The target is a DUF3805 domain-containing protein from unclassified candidate division Zixibacteria.

Target sequence: MKVDQRIIDRSSWDEINIDNWFKALIPPSWEVDDDDEEVIIFDPDGFGELNISFLEKVNGRSKRDIASEIIAGWADEFGQKIEYEASIIKRSRDILIVTADFISDEPEGEIEYWRIFAVIGNRLALDVNYSCDIEDRSREEEIIEGIVDSIELTEEDDIIEALTRDEEDK

Starting minibinder: SPVTPEELEAFSELVSAYAALAGLSPEEAERRRRAYANGSKRDRRLLMMIVERKYREELERQAKQ

Backbone model:
């Protein structure tokens, strides 16, 4: 429906599946750099990088509390505990996504724009961040929102089964 | 990076405690230990997180009985 929160067409996008962790949709020309600790998604001819890592503990706390903690941690990192605004961009029974923006200003460097997405599922949470030069902050905005909105977290029982399946008979 | 002996010992103790509490078979416990020992750093973090949560939830469940 047009009333939902997305208007970007993703029908031509590719599905990526980060084994035992999450799935997402990305535009055809975008690339993925997956290592043990984080996944980086970017357009090689583009402007910024989307970084995805998971949080180790989602322990019976409400999704909103966890999202607030992630965002507050980033605000502390940027020295902006008092002057940031967080907003909910997706909420359902199964997922909460909260976002906040920050600016990193170094005297000798370029001013960087950062947009943080706390993606909270029932059992897993992702720390998602997009960064680029401040001049470029809106160039990939709709695409980044489309990618983040497409994230599906792997269920815990499926993760355990996938990780232990190949260890039979060893 | 390869698992350290200290990491594997900590995970093995957790899995043994969970197995005793929840009735996980020795075979299933050993499969989890092997998956941890042979897993990537990300796999090990996921396994630890999930088994810790299951253990804690089972402790809480049994405490309410």
């Amino acid at each position: 429906m047009k009333v939902d929160q997305r208007i970007i067409d993703r029908s031509s996008w590719d599905e990526i599946n980060i084994d035992n962790w999450f799935k997402a949709l990305i535009p055809p020309s975008w690339e993925v750099d997956d290592d043990d600790e984080e996944v980086i998604i970017f357009d090689p001819d583009g402007f910024g990088e989307l970084n995805i890592s998971f949080l180790e503990k989602v322990n019976g706390r409400s999704k909103r509390d966890i999202a607030s903690e992630i965002i507050a941690g980033w605000a502390d990192e940027f020295g902006q505990k008092i002057e940031y605004e967080a907003s909910i961009i997706k909420r359902s029974r199964d997922i909460l996504i909260v976002t906040a923006d920050f600016i990193s200003d170094e005297p000798e460097g370029e001013i960087e724009y950062w947009r943080i997405f706390a993606v909270i599922g029932n059992r897993l949470a992702l720390d998602v961040n997009y960064s680029c030069d401040i001049e470029d902050r809106s160039r990939e905005e709709e695409i980044i929102e489309g990618i983040v909105d497409s994230i599906e977290l792997t269920e815990e029982d499926d993760i355990i089964e996938a990780l232990t399946r190949d260890e039979e008979d060893k | 990076s390869p698992v350290t002996p200290e990491e594997l010992e900590a995970f093995s103790e957790l899995v043994s405690a969970y197995a005793a509490l929840a009735g996980l078979s020795p075979e299933e416990a050993e499969r989890r230990r092997r998956a941890y020992a042979n897993g990537s750093k990300r796999d090990r973090r996921l396994l630890m997180m999930i088994v810790e949560r299951k253990y804690r939830e089972e402790l809480e469940r049994q405490a309410k009985q």

All structures and all gains or losses in binding are computed predictions, unchecked by experiment.

## Mutant 1: Second and third helices

R32E+R34K+L47Y+E52G alters two binder residues in helix 2 and two in helix 3. The starting design, the first incumbent, has no reliable placement on the target, so their original contacts are unknown. The mutant underperforms in silico. Its own placement is just as uncertain, and contacts cannot explain the result.

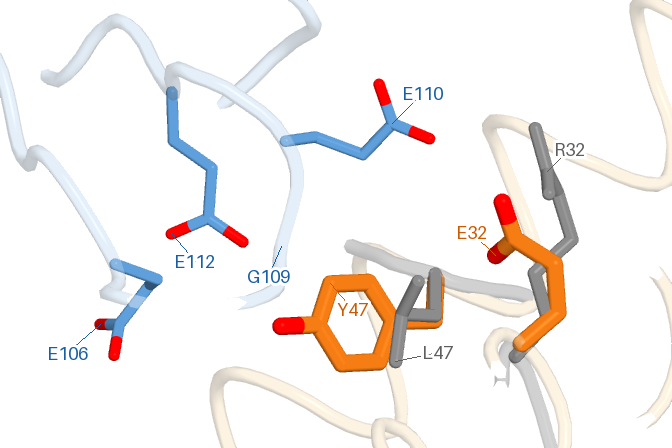
L47Y and R32E with target Glu106, Glu110 and Glu112, the old binder overlaid on the new pose (old side chains gray, new orange, target blue). Dashes in these pictures mark polar contacts in a single prediction; the text follows the consensus of the predictions, so the two can differ.

## Mutant 2: Along helix 3

K41P+R42G+L47I+I50R replaces binder residues with no established partners. Predicted binding is weaker, and no dependable pose emerges. Proline and glycine can destabilize helices, but their part here is a guess.

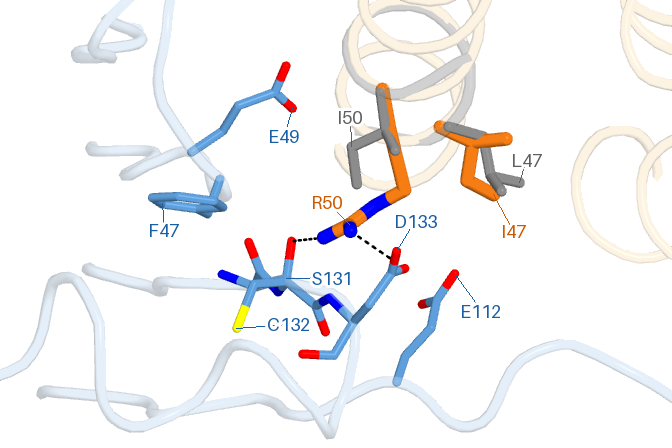
I50R and L47I with target Phe47, Glu49 and Glu112, the old binder overlaid on the new pose.

## Mutant 3: Lysine at position 35

A35K puts a long, positive side chain in place of a helix 2 alanine whose contacts are unknown. It comes out behind in the prediction. The pose remains unresolved; simply adding positive charge against this acidic target is evidently not enough.

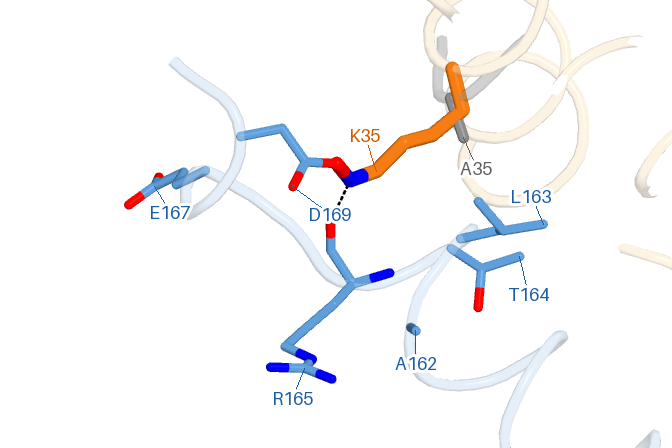
A35K with target Leu163, Thr164 and Glu167.

## Mutant 4: Acidic and polar side chains

A35D+R42E+R45K+L47N makes the binder more negative, again at positions without known partners. This mutant underperforms in silico and finds no clear site. Repulsion from the acidic target is plausible, though no contact demonstrates it.

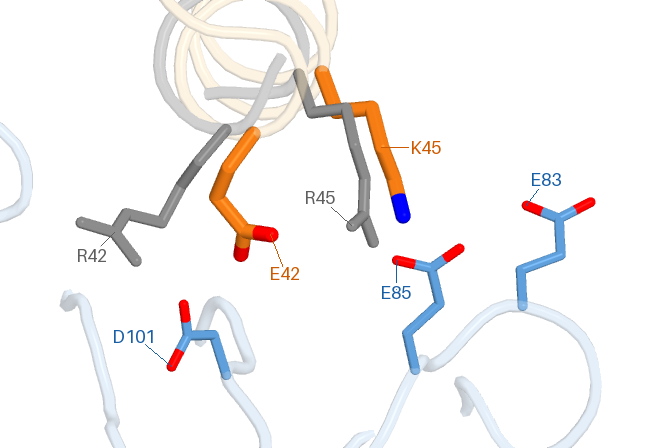
R42E and R45K with target Glu83, Glu85 and Asp101, the old binder overlaid on the new pose.

## Mutant 5: Glutamates and a phenylalanine

A35E+R45E+L46F+K54S removes positive charge from the still unplaced binder and enlarges its Leu46. Predicted binding is weaker. With neither pose trustworthy, charge and bulk cannot be told apart as causes.

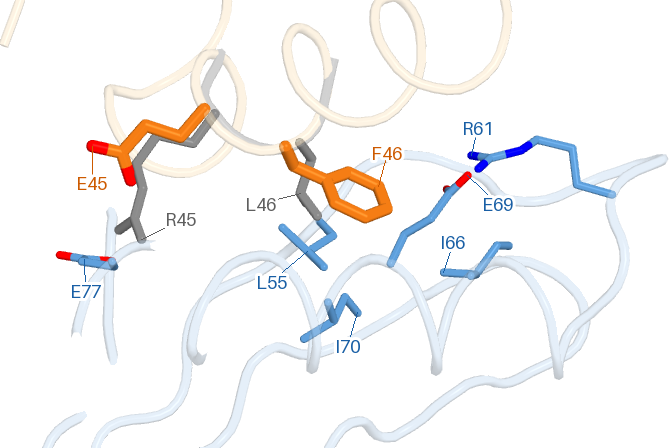
L46F and R45E with target Leu55, Arg61 and Ile66, the old binder overlaid on the new pose.

## Mutant 6: Around the connecting loop

R32K+R34N+S40D+R45F alters the binder's loop between helices 2 and 3 and both flanking helices, where contacts are undefined. The mutant comes out behind in the prediction. Its docking is also unsettled, leaving the loss unexplained.

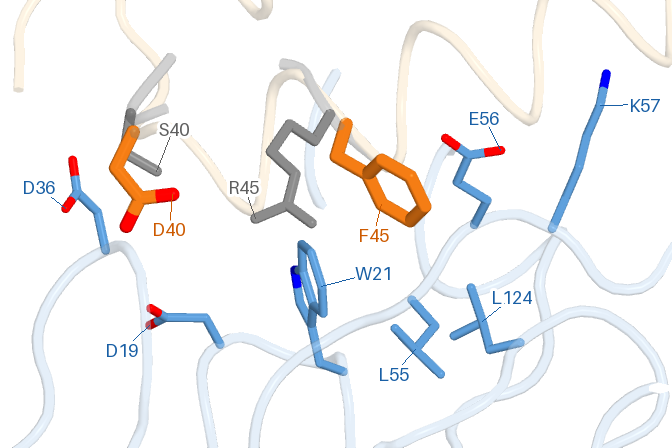
R45F and S40D with target Asp19, Trp21 and Asp36.

## Mutant 7: Threonine at position 40

S40T adds a methyl group to the binder's loop serine, which has no assignable partner. The mutant outperforms the incumbent in silico by a wide margin and replaces it. A well-defined complex appears, with binder helix 3 lying against the target's Trp21, Phe54 and the helix bearing Leu163. Thr40 itself only grazes the target's Asp36, too little to explain the gain. Its branched side chain may instead steady the loop and the start of helix 3.

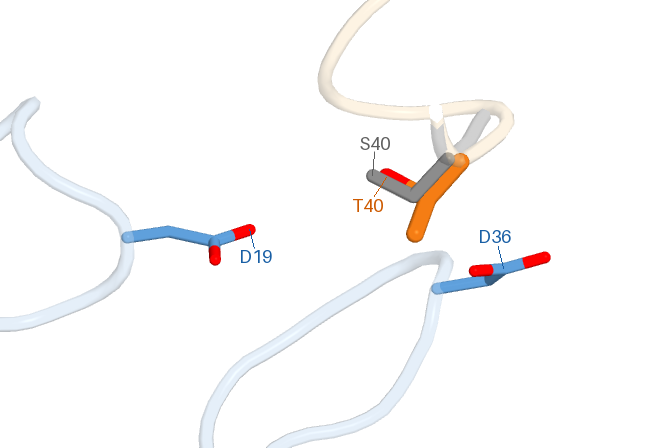
S40T with target Asp19 and Asp36.

## Mutant 8: Across the binding face

In A35Q+D43E+L46Y+R53D, all the original residues touch the target. Binder Ala35 rests on Thr164, Asp43 on Leu163, and Leu46 on Trp21 and Phe54. Binder Arg53 forms a salt bridge with the target's Glu156 and hydrogen-bonds to the backbone of its Arg123, despite their like charges.

Predicted binding is much weaker, and the defined pose is lost. Tyrosine may crowd the aromatic patch, or aspartate may repel the target's Glu156, but neither change is tested alone.

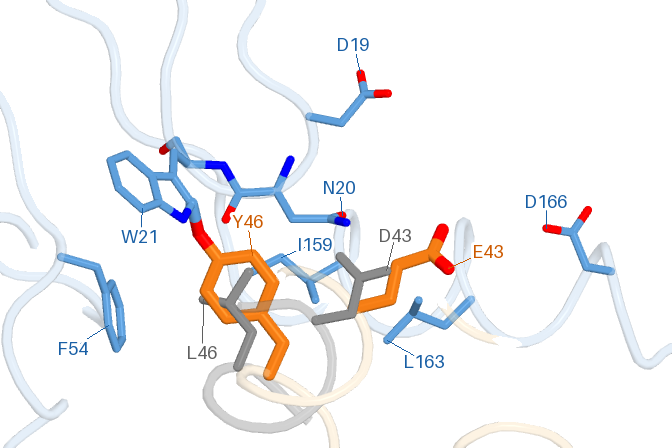
L46Y and D43E with target Trp21, Phe54 and Leu163.

## Mutant 9: Charged and nonpolar exchanges

K41P+L47I+M49R+K54L replaces binder lysines that pair with the target's Glu37 and Asp157. It also alters binder Leu47, which touches the target's Leu163, and Met49, which lies against its Phe54, Glu56 and Leu124. The mutant falls far behind in the prediction and no longer docks reliably. Losing the ion pairs while bringing charge to a largely nonpolar patch could account for this.

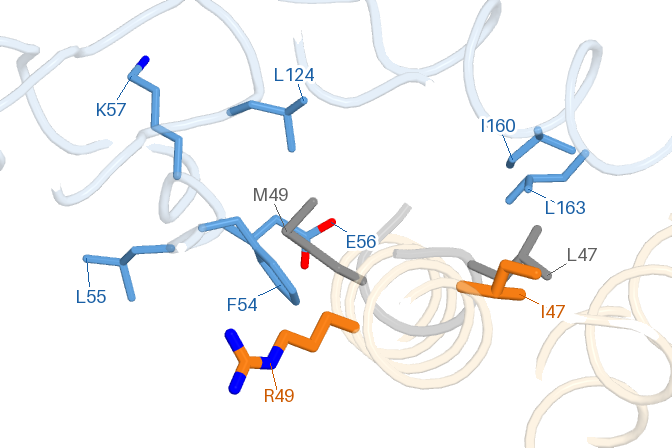
M49R and L47I with target Phe54, Leu124 and Leu163.

## Mutant 10: Leucine at position 41

K41L removes the charge from a binder lysine that lies along the target's Asp36 and Glu37, forming a salt bridge with the latter. In silico it underperforms heavily. Leucine still touches both residues but cannot make the bridge. Elsewhere, binder Arg42 leaves the target's Asp19, and Arg53 no longer lies snugly against the target's Glu156. In this background, the missing ion pair may let the whole binder shift.

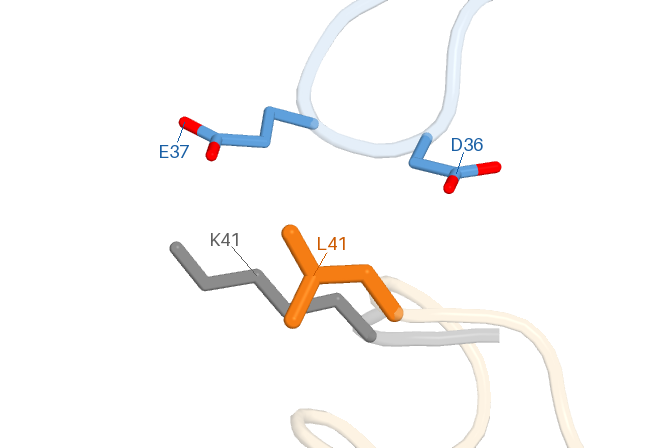
K41L with target Asp36 and Glu37.

## Mutant 11: Helix 2 and the chain ends

S1G+R32Y+R34A+E60Y reaches the edges of the interface. Binder Ser1 makes a backbone hydrogen bond to the target's Asp36, Arg32 and Arg34 touch the target's Ile160 and Glu167 respectively, and Glu60 has no lasting partner. Predicted binding is far weaker, with no credible pose. Removing both arginines may cost attraction to the acidic surface, although the changes cannot be separated.

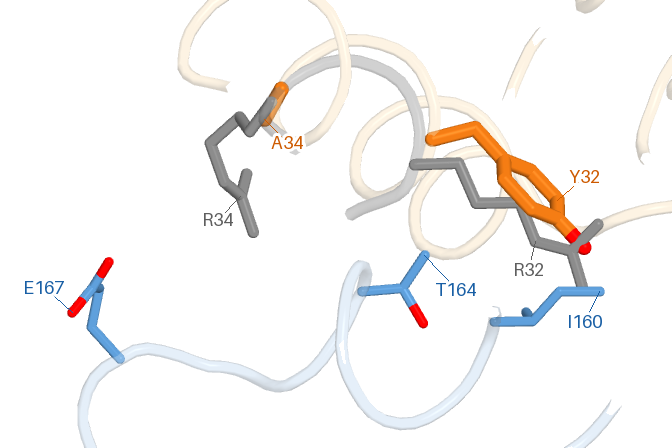
R32Y and R34A with target Ile160, Thr164 and Glu167.

## Mutant 12: Positions 3, 13, 53 and 57

V3P+E13R+R53H+E57D combines changes away from the interface, at binder Val3 and Glu13, with changes in it. Binder Arg53 pairs with the target's Glu156 but sits close to its positive Arg123, which binder Glu57 engages in a salt bridge.

The mutant comes out ahead in the prediction and becomes the incumbent. His53 touches both target residues and hydrogen-bonds to Glu156, Asp57 keeps the bridge, and Pro3 and Arg13 make no steady contact. A mostly neutral histidine may suit a spot between opposite charges, though the credit belongs to the whole set.

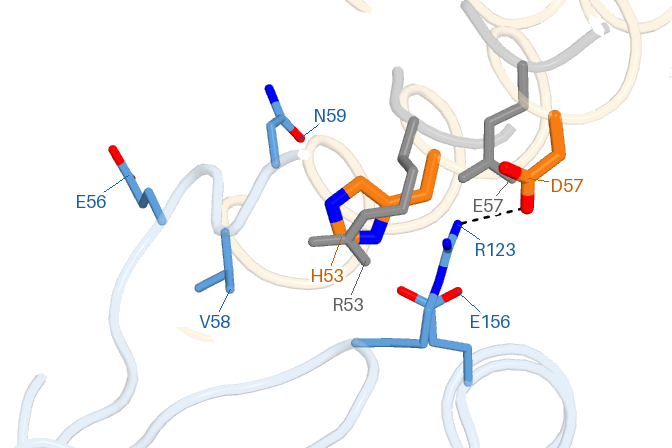
R53H and E57D with target Arg123 and Glu156.

## Mutant 13: Positions 32, 41, 43 and 54

R32L+K41L+D43E+K54R alters binder Arg32, which touches the target's Ile160 and Thr164, and Lys41 and Lys54, which bridge to its Glu37 and Asp157. Binder Asp43 rests on the target's Leu163, near the like charge of its Asp19.

Predicted binding is stronger, and all four changes carry forward. Leu32 retains the contact with the target's Ile160, which Arg54 now also reaches while keeping its salt bridge. Glu43 stays on the target's Leu163 without the close approach to Asp19. Binder Thr40 and the Leu41 backbone both hydrogen-bond to the target's Asp36. Binder Leu46 trades the target's Trp21 for Ile159, Arg56 gains its Asn59, and Arg45 loses its bonds to the target's Phe54 and Glu56.

K41L is costly alone, so its effect appears to depend on its surroundings. Reduced repulsion and better anchoring of the loop may compensate here.

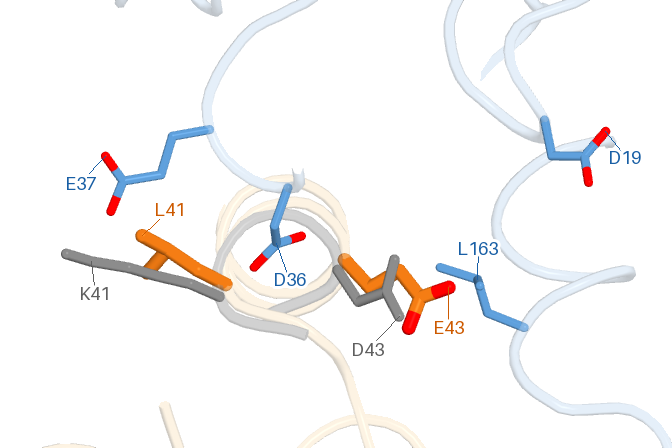
K41L and D43E with target Asp19, Asp36, Glu37 and Leu163.

## Mutant 14: Arginine at position 50

I50R replaces a binder isoleucine nestled against Glu156, Ile159 and Ile160 on the target's helix. The mutant comes out far behind in the prediction, and its placement becomes uncertain. This lone change suggests that the site needs compact hydrophobic packing, which a long, charged side chain cannot supply even with acids nearby.

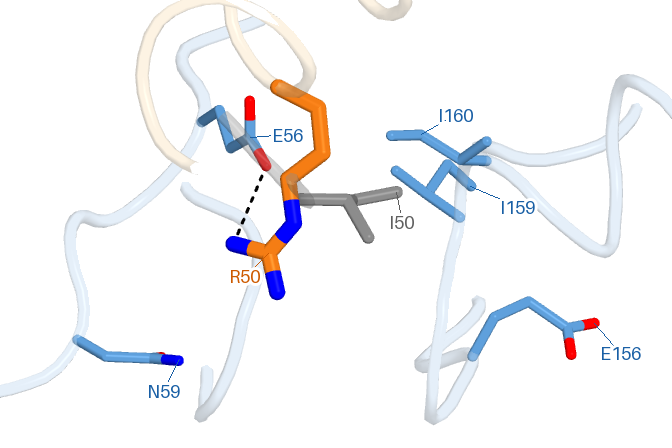
I50R with target Glu156, Ile159 and Ile160.

## Mutant 15: Aromatic rings and a glutamate

R31E+L47Y+H53F+R54H alters binder Arg31, which brushes the target's Thr164, and Leu47, which rests on its Leu163. Binder His53 and Arg54 supply the hydrogen bond to the target's Glu156 and the salt bridge to its Asp157. The mutant underperforms badly in silico and has no settled pose. Phenylalanine cannot make that hydrogen bond, and histidine is a poor substitute in an ion pair, so lost polar anchors are one likely cause.

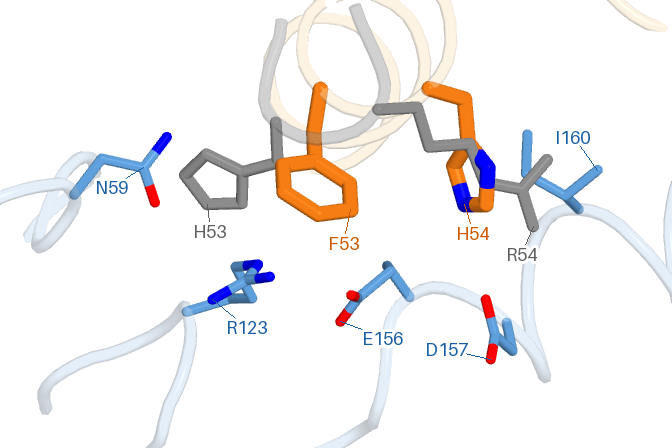
H53F and R54H with target Arg123, Glu156 and Asp157.

## Mutant 16: Leucine at position 49

M49L exchanges a binder methionine lying against the target's Phe54 and Leu124 for another nonpolar residue. Predicted binding is essentially unchanged, and the incumbent stays. Leucine keeps both contacts, although binder Arg56 slips off the target's Asn59. The patch seems to accept either shape.

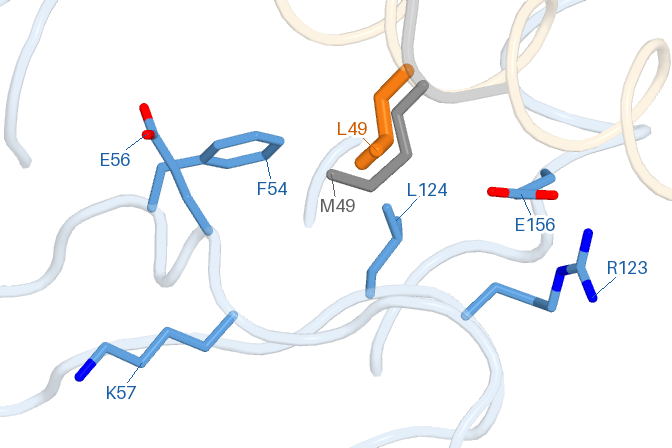
M49L with target Phe54 and Leu124.

## Mutant 17: Positions 32, 40, 43 and 53

L32Y+T40S+E43D+H53R enlarges binder Leu32, which touches the target's Ile160, and restores three starting residues. Of those being replaced, Thr40 hydrogen-bonds to the target's Asp36, Glu43 rests on its Leu163, and His53 hydrogen-bonds to its Glu156.

The prediction puts this mutant far behind. Ser40 makes no steady contact, binder Leu41 lets go of the target's Asp36 and Glu37, and Leu46 leaves its Ile159. Asp43 and Arg53 again approach like charges, the target's Asp19 and Arg123. These costs apparently outweigh Tyr32 reaching the target's Thr164 and the restored bridges from binder Arg45 and Arg53 to the target's Glu56 and Glu156.

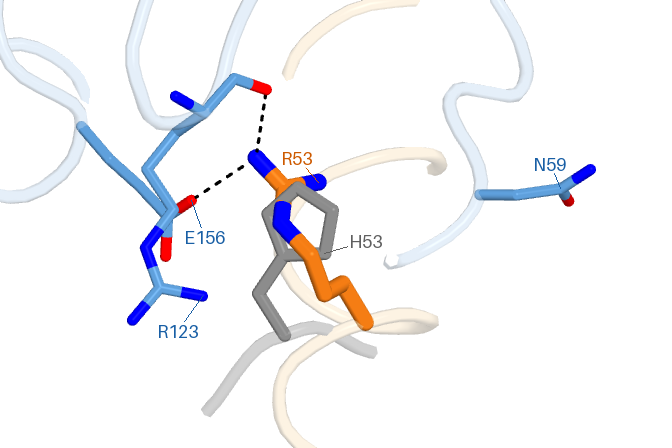
H53R with target Asn59, Arg123 and Glu156.

## Mutant 18: Side-chain size in helix 3

L41K+L46Y+V51W+H53S alters binder Leu41, beside the target's Asp36 and Glu37, and Leu46, against its Phe54, Leu124 and Ile159. Binder Val51 skims the target's Ile160, while His53 touches its Asn59, Arg123 and Glu156. Predicted binding is much weaker, and no reliable pose remains. The large rings may crowd the interface, and serine may be too short to replace histidine.

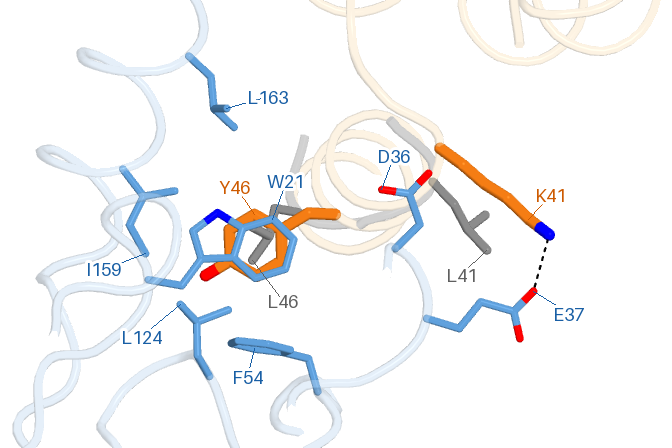
L46Y and L41K with target Asp36, Glu37, Phe54 and Ile159.

## What the predictions favor

The best design is mutant 13, which far outperforms the start in silico and carries V3P+E13R+R32L+S40T+K41L+D43E+R53H+K54R+E57D.

Final sequence: SPPTPEELEAFSRLVSAYAALAGLSPEEAERLRRAYANGTLRERRLLMMIVEHRYRDELERQAKQ

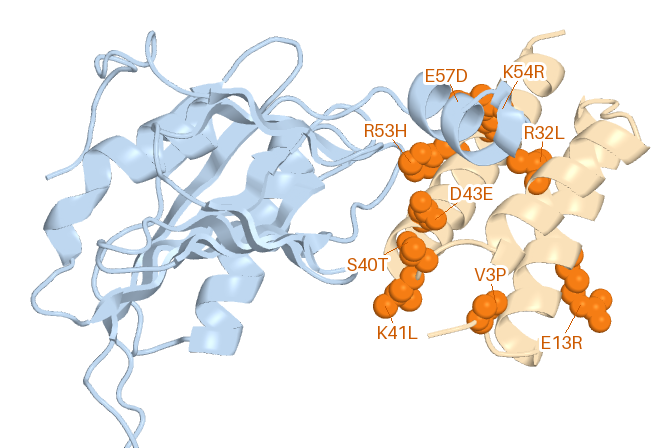
The final complex, with the target pale blue, the binder pale orange and side chains that differ from the start as orange spheres.

The predictions favor an aliphatic face on binder helix 3. Leu46 and methionine or leucine at 49 cover the target's Phe54 and Leu124, while Leu47 and Ile50 meet its Leu163, Ile159 and Ile160. From helix 2, binder Leu32 and Ala35 rest on the target's Ile160 and Thr164.

Polar anchors flank this core. At one end, binder Thr40 and the backbone of positions 41 and 42 hold the target's Asp36, and Arg42 pairs with its Asp34. At the other, binder His53, Arg54 and Asp57 engage the target's Glu156, Asp157 and Arg123 respectively. Threonine at 40 has the clearest support from a single change.

The predictions disfavor arginine at binder position 50, and leucine at 41 without accompanying changes. Evidence from combined changes also cautions against aromatic rings at 46 or 47, and against placing like charges beside the target's Asp19 or Arg123.